Swapping side chains on a nanobody against a ResA-like oxidoreductase

The target was a Brachybacterium thiol:disulfide oxidoreductase related to ResA.

Target sequence: MEIPPEVRAAPLEVRGTTYSGDDFDSAALRGAPLVINVWYASCPPCRVEAPALKAVHADYGPPGVEFVGVNTRDKAGPAAAFEETFGITYPSIPDPDGAVIASMDGSVSPNAVPTTLILDAEGRVAARITNAADQSTLESLLDAVLEEGA

Starting nanobody, numbered sequentially along the chain: QVQLVESGGGLVQAGGSLRLACIASGRLKPRDTVAWFRQAPGKEREFVAAILWYLGITYYGESVKGRFTISRDNAKNTVYLQMNRLKPEDTAVYFCAAMKSMSRAVDTEENYDFWGQGTQVTVSS

Folding the sequences together gives this model.
Amino acid sequence: MEIPPEVRAAPLEVRGTTYSGDDFDSAALRGAPLVINVWYASCPPCRVEAPALKAVHADYGPPGVEFVGVNTRDKAGPAAAFEETFGITYPSIPDPDGAVIASMDGSVSPNAVPTTLILDAEGRVAARITNAADQSTLESLLDAVLEEGA
Amino acid sequence: QVQLVESGGGLVQAGGSLRLACIASGRLKPRDTVAWFRQAPGKEREFVAAILWYLGITYYGESVKGRFTISRDNAKNTVYLQMNRLKPEDTAVYFCAAMKSMSRAVDTEENYDFWGQGTQVTVSS
């Protein structure tokens, strides 16, 4: 689902400590688009989309677009194993109690994993993809959001 | 599909200046990076400078830092290389290159898929 700029809701805040122990705060990343990917390691459609996320991150990621995962179930070991298998290098926030998802103002259903959000440079939800994302869809949405800020 | 055409090369005396242009025939997109590389006879191709199309962030090789300036004109779909205080060791064929990424290493020629034919720059002592 793509959301036109004139009807986007208030900026979304995503905050937490990543598996590596670093603090993440999406409000510090205003000025650039942000991709938020909600996942867990044993999720079959999460495994289907992982190559697309890797490819898009390789071409759009820092210093351009920031990426963060929100992992709904896994301890660090299984999450790291998934990331190693699929070549995911952006950070994830563990969210086993659902507090991070709950703070997303209904943008993510706990039962709709995977979900990918694209935030614009002001932090508003510009797009939501439920189910496995594909590379061309992610690229098209990111190109549109980037052209808004150009 | 992007086609790149360089212009502005020529002969100049040491200490002089030249401005190269790289005109893209296909539309450059926000995720694209445009760079200049150069190759002197008998030497490997060397990274000169790059610019991220969306962000305007610039990168320079150590040998040209402070002397060369890369810039863009979105409306003309063109990237420029302003070369000041030229030295004989700047003599080379200068190539414009582009990649469809803002995140891959800018100084690695293998990351660039689109290349111009090159323009000769000769700096006499």
């Amino acid at each position: 689902m793509e959301i036109p700029p004139e009807v986007r809701a208030a900026p979304l805040e995503v905050r937490g400590t990543t598996y590596s122990g670093d603090d993440f705060d999406s409000a510090a990343l205003r000025g650039a688009p942000l991709v938020i990917n909600v996942w867990y390691a044993s999720c079959p459609p999460c495994r289907v989309e992982a190559p697309a996320l890797k490819a898009v991150h390789a071409d759009y990621g820092p210093p351009g677009v920031e990426f963060v995962g929100v992992n709904t179930r896994d301890k660090a070991g299984p999450a790291a194993a998934f990331e190693e298998t699929f070549g995911i290098t952006y950070p994830s926030i563990p969210d086993p109690d659902g507090a991070v998802i709950a703070s997303m103002d209904g943008s993510v259903s706990p039962n709709a994993v995977p979900t990918t959000l694209i935030l614009d440079a002001e932090g508003r939800v510009a797009a939501r993809i439920t189910n496995a994302a594909d590379q061309s869809t992610l690229e098209s949405l990111l190109d549109a959001v980037l052209e808004e800020g150009a | 599909q992007v086609q790149l055409v360089e212009s502005g090369g020529g002969l100049v005396q040491a200490g002089g200046s030249l401005r190269l242009a790289c005109i893209a025939s296909g539309r450059l997109k926000p995720r694209d990076t445009v760079a200049w590389f150069r190759q002197a006879p008998g030497k490997e191709r060397e990274f000169v400078a790059a610019i991220l199309w969306y962000l305007g962030i610039t990168y320079y090789g150590e040998s040209v830092k402070g002397r060369f300036t890369i810039s863009r004109d979105n409306a003309k779909n063109t990237v420029y290389l302003q070369m000041n205080r030229l030295k004989p060791e700047d003599t080379a064929v200068y190539f414009c290159a582009a990649m469809k990424s803002m995140s891959r290493a800018v100084d690695t020629e293998e990351n660039y898929d689109f290349w111009g034919q090159g323009t000769q720059v000769t700096v006499s002592s």

Every structure and binding outcome here was predicted, and none was measured.

The first trial put asparagine in place of both Ser101 and Arg104 in the binder's CDR3. Computed binding fell sharply from that of the starting design, which remained the template. Ser101 had hydrogen-bonded to the backbone and side chain of target Asp59, while Arg104 had formed a salt bridge with it. The variant could not be placed reliably, perhaps because asparagine offered neither serine's small size nor arginine's charge.

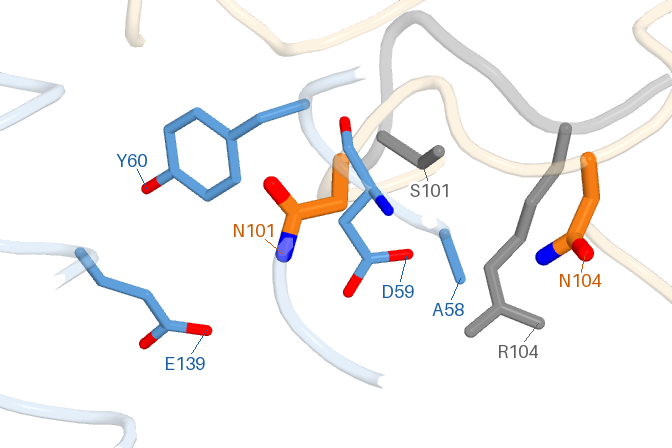
Asparagine in place of Ser101 and Arg104, overlaid on the template's pose near target Asp59, with old side chains gray, new ones orange and target residues blue. Throughout, dashed lines are the polar contacts of just the one model drawn; only those that persist from model to model count as bonds in the text.

With lysine in place of Pro30 in CDR1 and aspartate in place of Asn111 in CDR3, the second trial was predicted to bind far worse. Pro30 had rested against target Leu146 and Glu147, whereas Asn111 had made no lasting contact. No dependable pose emerged to show which swap was responsible.

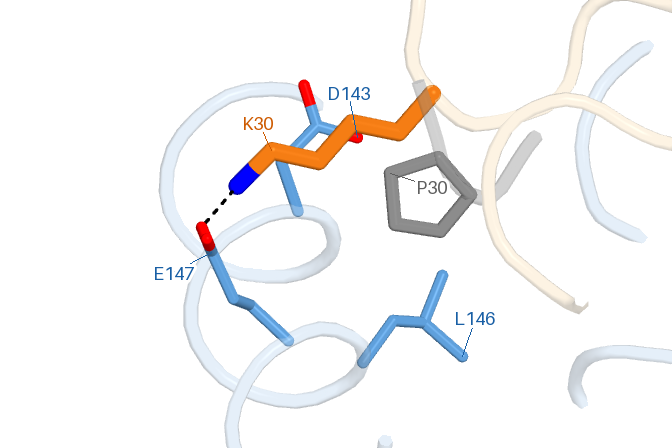
Lysine in place of Pro30, near target Leu146 and Glu147.

The third trial paired lysine in place of Pro30 with glutamine in place of Leu52 in CDR2. Computed binding was about level, so the template stayed. Lys30 preserved proline's packing and added hydrogen bonds from its backbone to target Glu147 and from its side chain to the backbone of target Gly149. Gln52 lost leucine's faint contact with target Pro63. Lysine being tolerated here suggested that Asp111 had caused the previous drop.

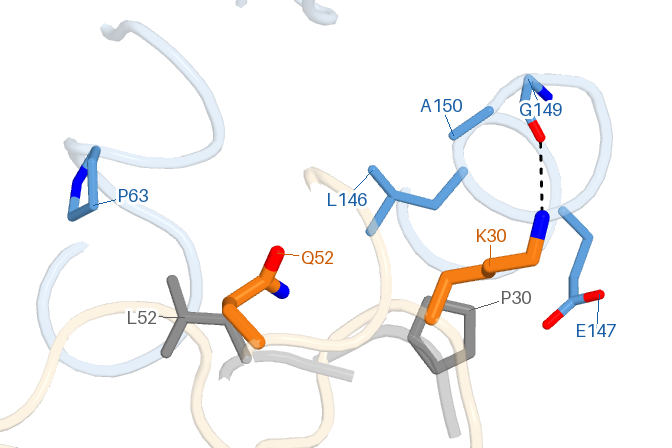
Lysine in place of Pro30 and glutamine in place of Leu52, with target Pro63, Glu147 and Gly149.

Lysine in place of Pro30 returned in the fourth trial, alongside arginine in place of Leu55 in CDR2. This design was predicted to bind better and became the template. Lys30 made the same hydrogen bonds again. Where Leu55 had packed against target Pro63, Arg55 only grazed that residue, Gly31 and Ala32, but binder Tyr54 gained a hydrogen bond to the backbone of target Gly31. The added polar contacts may explain the gain, though neither swap was tested alone.

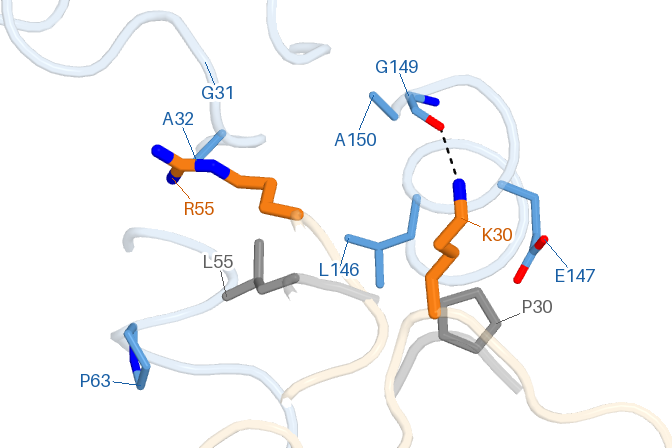
Lysine in place of Pro30 and arginine in place of Leu55, with target Gly31, Pro63, Glu147 and Gly149.

The fifth trial, asparagine in place of Arg27 in CDR1 and tryptophan in place of Ser103 in CDR3, was strongly disfavored by the calculation. Arg27 had formed a salt bridge with target Glu147, and Ser103 had hydrogen-bonded to the target backbone at Asp59 and Gly61. The pose became uncertain, plausibly through the lost charge or a bulky ring where serine had fitted closely.

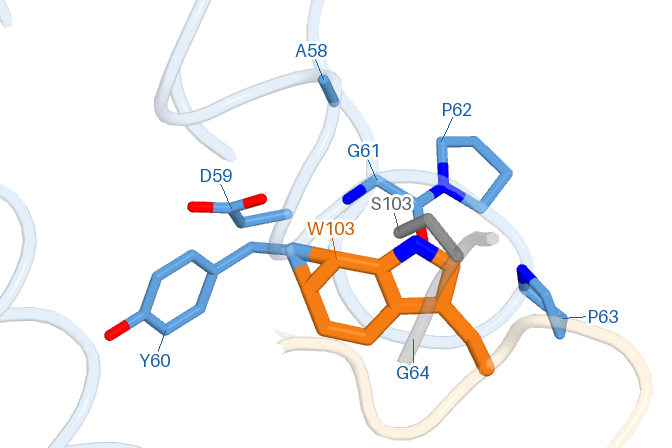
Tryptophan in place of Ser103, near target Asp59 and Gly61.

In the sixth trial, proline went back in place of Lys30 and glycine in place of Arg55. Computed binding went down. Proline still lay against target Leu146 and Glu147 but lacked lysine's hydrogen bonds, and glycine gave up arginine's light contacts. New packing between binder Tyr54 and target Gly149 apparently did not compensate.

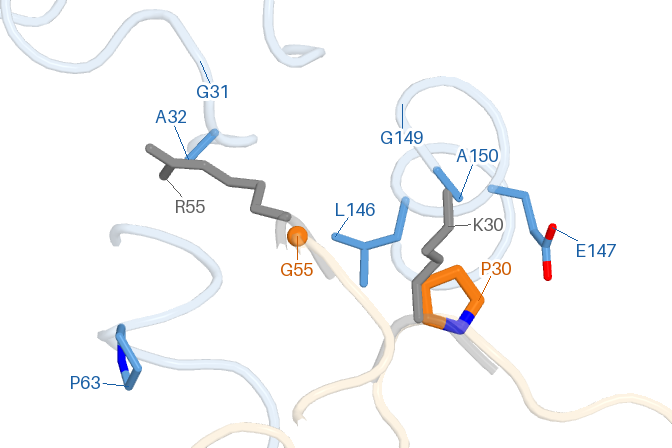
Proline in place of Lys30 and glycine in place of Arg55, with target Gly31, Leu146 and Glu147.

The seventh trial used valine in place of Ile57 in CDR2 and threonine in place of Ser103, and the result was expected to be a much weaker binder. Valine lost a marginal contact with target Pro63. Thr103 hydrogen-bonded to the target backbone at Ala58 instead of Asp59 and Gly61, and binder Ser101 lost its bond to the Asp59 backbone. Even one extra methyl group may have unsettled this close-fitting loop.

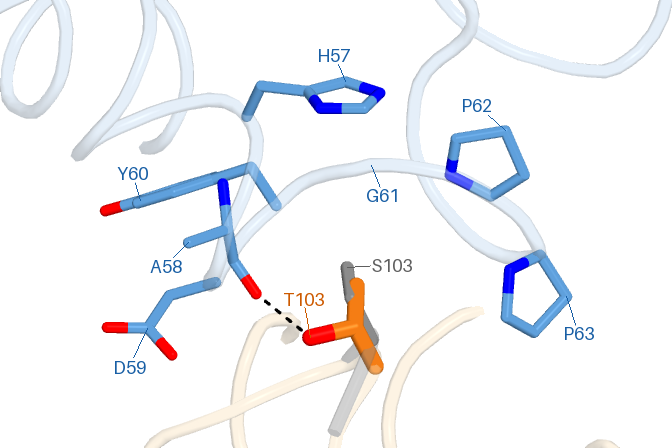
Threonine in place of Ser103, near target Ala58, Asp59 and Gly61.

Valine in place of Met102 and tyrosine in place of Arg104, both in CDR3, made up the eighth trial. Computed binding dropped steeply, leaving no trustworthy pose. Met102 had nestled against target Tyr60, Gly64 and Leu146 while its backbone bonded to that of Asp59. Short, branched valine probably could not reach as far, and tyrosine could not replace the salt bridge to Asp59.

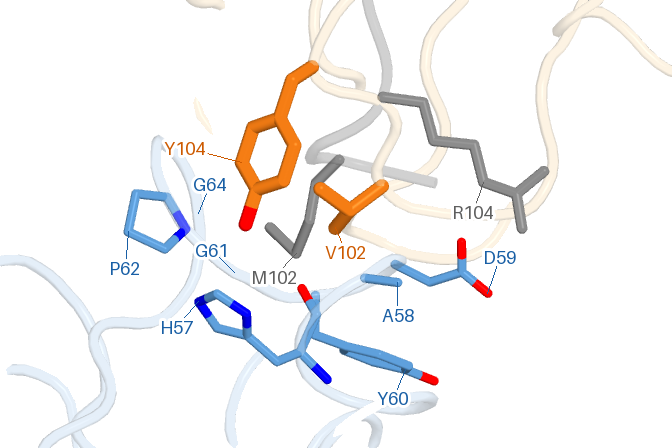
Valine in place of Met102 and tyrosine in place of Arg104, overlaid on the template's pose near target Asp59, Tyr60 and Gly64.

The ninth trial introduced isoleucine in place of Leu28 in CDR1 and arginine in place of Val106 in CDR3. The calculation favored it, and both swaps entered the template. Position 28 had no steady target contact before or after, and Arg106 gained only a glancing one with target Pro63, so these contacts did not explain the improvement.

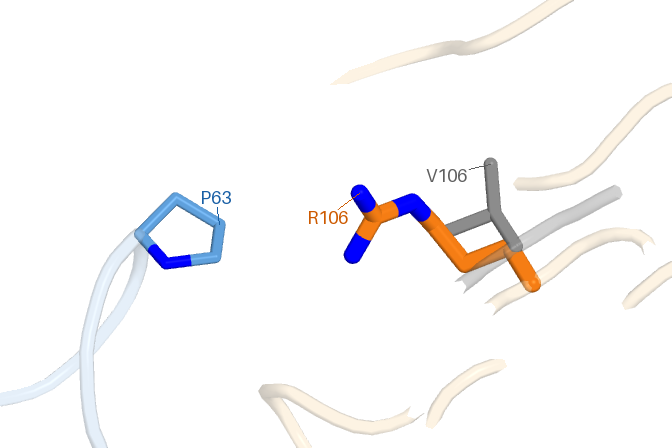
Arginine in place of Val106, near target Pro63.

With leucine in place of Tyr54 and isoleucine in place of Tyr59, both in CDR2, the tenth trial was predicted to bind worse. Leu54 still packed against target Gly64 and Leu146 but had no hydroxyl to bond with the backbone of target Gly31. Ile59 lost a slight touch on target Pro63. Nonpolar packing alone seemed an incomplete substitute for the tyrosines.

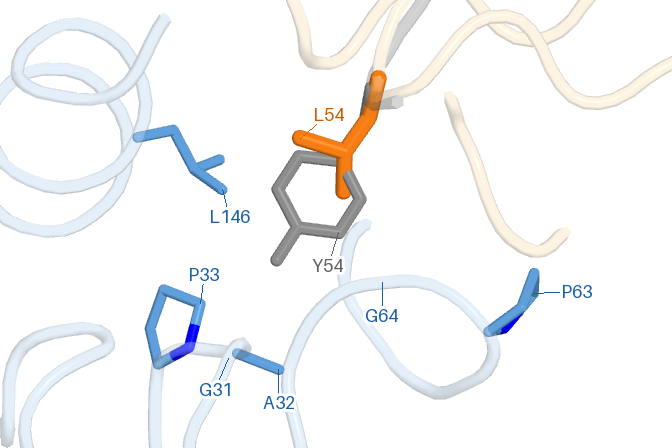
Leucine in place of Tyr54, near target Gly31, Gly64 and Leu146.

The eleventh trial put asparagine in place of Arg55 and isoleucine in place of Ser101. Computed binding went far down, and no pose was convincing. In this template, Arg55 had hydrogen-bonded to the backbone of target Gly31, perhaps beyond asparagine's reach. Isoleucine removed the hydroxyl that had held target Asp59 and, like the earlier asparagine at 101, added bulk.

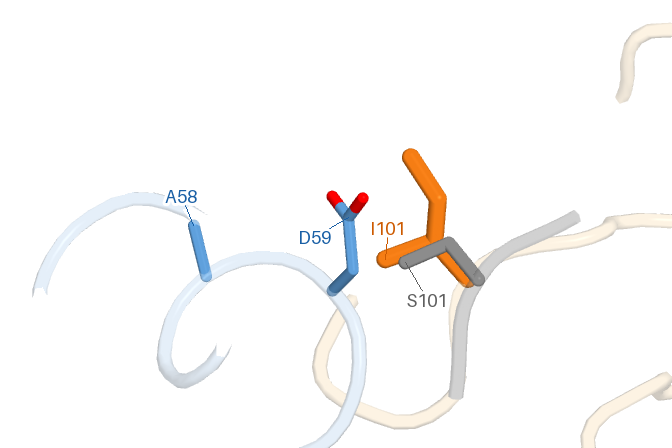
Isoleucine in place of Ser101, near target Ala58 and Asp59.

In the twelfth trial, CDR1 received phenylalanine in place of Lys30 and tyrosine in place of Arg31. The pair was heavily disfavored by the calculation. Lys30 had by then bonded to the target backbone at Leu146, Gly149 and Ala150, while Arg31 had formed a salt bridge with target Asp59 and both packed against and hydrogen-bonded to Tyr60. The variant's placement was unreliable, but neutral rings probably suited these acidic and carbonyl groups poorly.

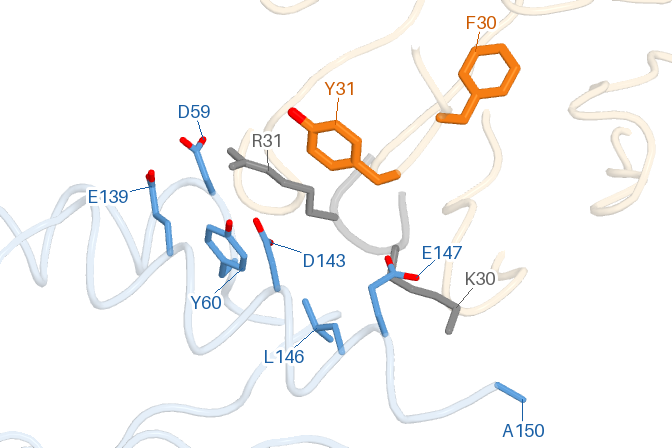
Phenylalanine in place of Lys30 and tyrosine in place of Arg31, overlaid on the template's pose near target Asp59, Tyr60 and Leu146.

Histidine in place of Arg31 and tyrosine in place of Ser103, the thirteenth trial, gave a design expected to be a far weaker binder. It had no dependable pose. Shorter, mostly neutral histidine was unlikely to keep the salt bridge to target Asp59, and tyrosine may have crowded target Gly61, where serine had bonded.

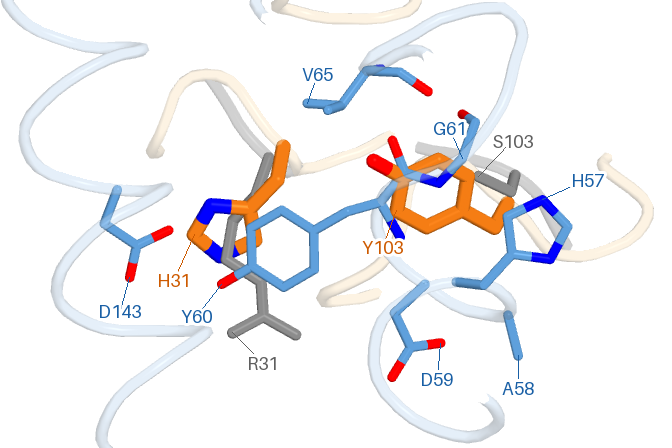
Histidine in place of Arg31 and tyrosine in place of Ser103, overlaid on the template's pose near target Asp59, Tyr60 and Gly61.

The fourteenth trial combined lysine in place of Arg31 with proline in place of Ile57. It was predicted to bind much worse, with its position on the target unresolved. Lysine kept the charge but lacked the flat guanidinium group suited to engaging target Asp59 and Tyr60 together. Alternatively, proline may have distorted CDR2, although Ile57 had only brushed target Pro63.

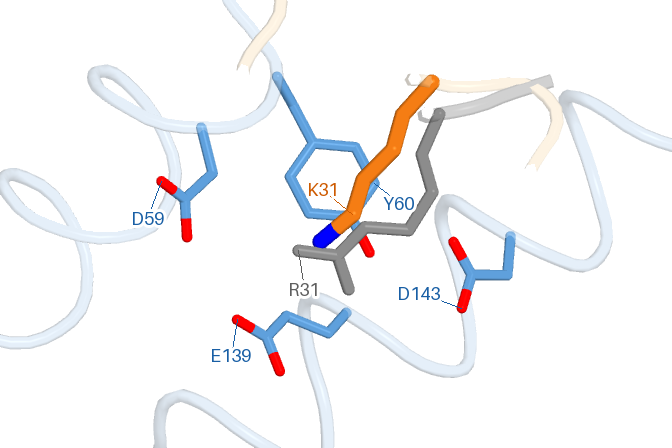
Lysine in place of Arg31, near target Asp59, Tyr60 and Glu139.

The fifteenth trial put tyrosine in place of Asp32 in CDR1 and proline in place of Asp113 in CDR3. Computed binding went up, and both swaps were kept. Neither position touched the target steadily before or after, so direct contacts offered no explanation. Shedding negative charge opposite an acidic surface, or reshaping the loops, might have helped.

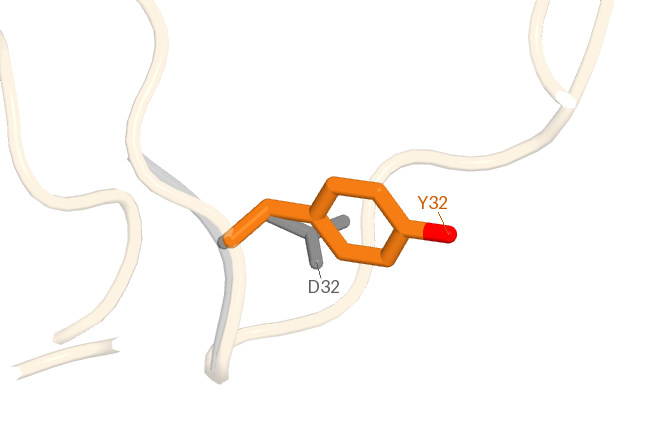
Tyrosine in place of Asp32, with no target residue close enough to draw.

That design was the best overall, with a confidently modelled interface, and was predicted to bind far better than the start. It carried Ile28, Lys30, Tyr32, Arg55, Arg106 and Pro113.

Final sequence: QVQLVESGGGLVQAGGSLRLACIASGRIKKRYTVAWFRQAPGKEREFVAAILWYRGITYYGESVKGRFTISRDNAKNTVYLQMNRLKPEDTAVYFCAAMKSMSRARDTEENYPFWGQGTQVTVSS

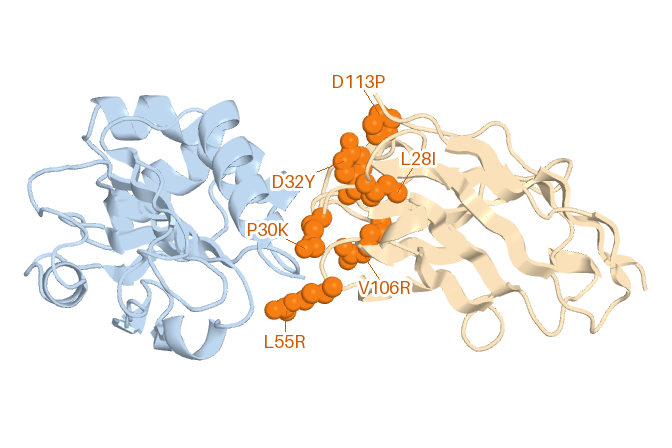
The whole final complex, with the target pale blue, the binder pale orange and side chains that differ from the start as orange spheres.

The predictions favored a binder centered on target Asp59 and its neighbors: arginine at 31 and 104 for salt bridges, with Arg31 also reaching target Glu139, small serines at 101 and 103 for hydrogen bonds to the target backbone, and a long nonpolar methionine at 102 against target Tyr60 and Leu146. Around that center they favored hydrogen-bond donors, with Lys30 facing the target's C-terminal backbone and Tyr54 and Arg55 facing target Gly31. They disfavored designs that enlarged either serine, replaced Arg31, Met102 or Arg104, stripped the outer donors, or added an acid at 111. Because swaps came in pairs, each single-position preference remained an inference.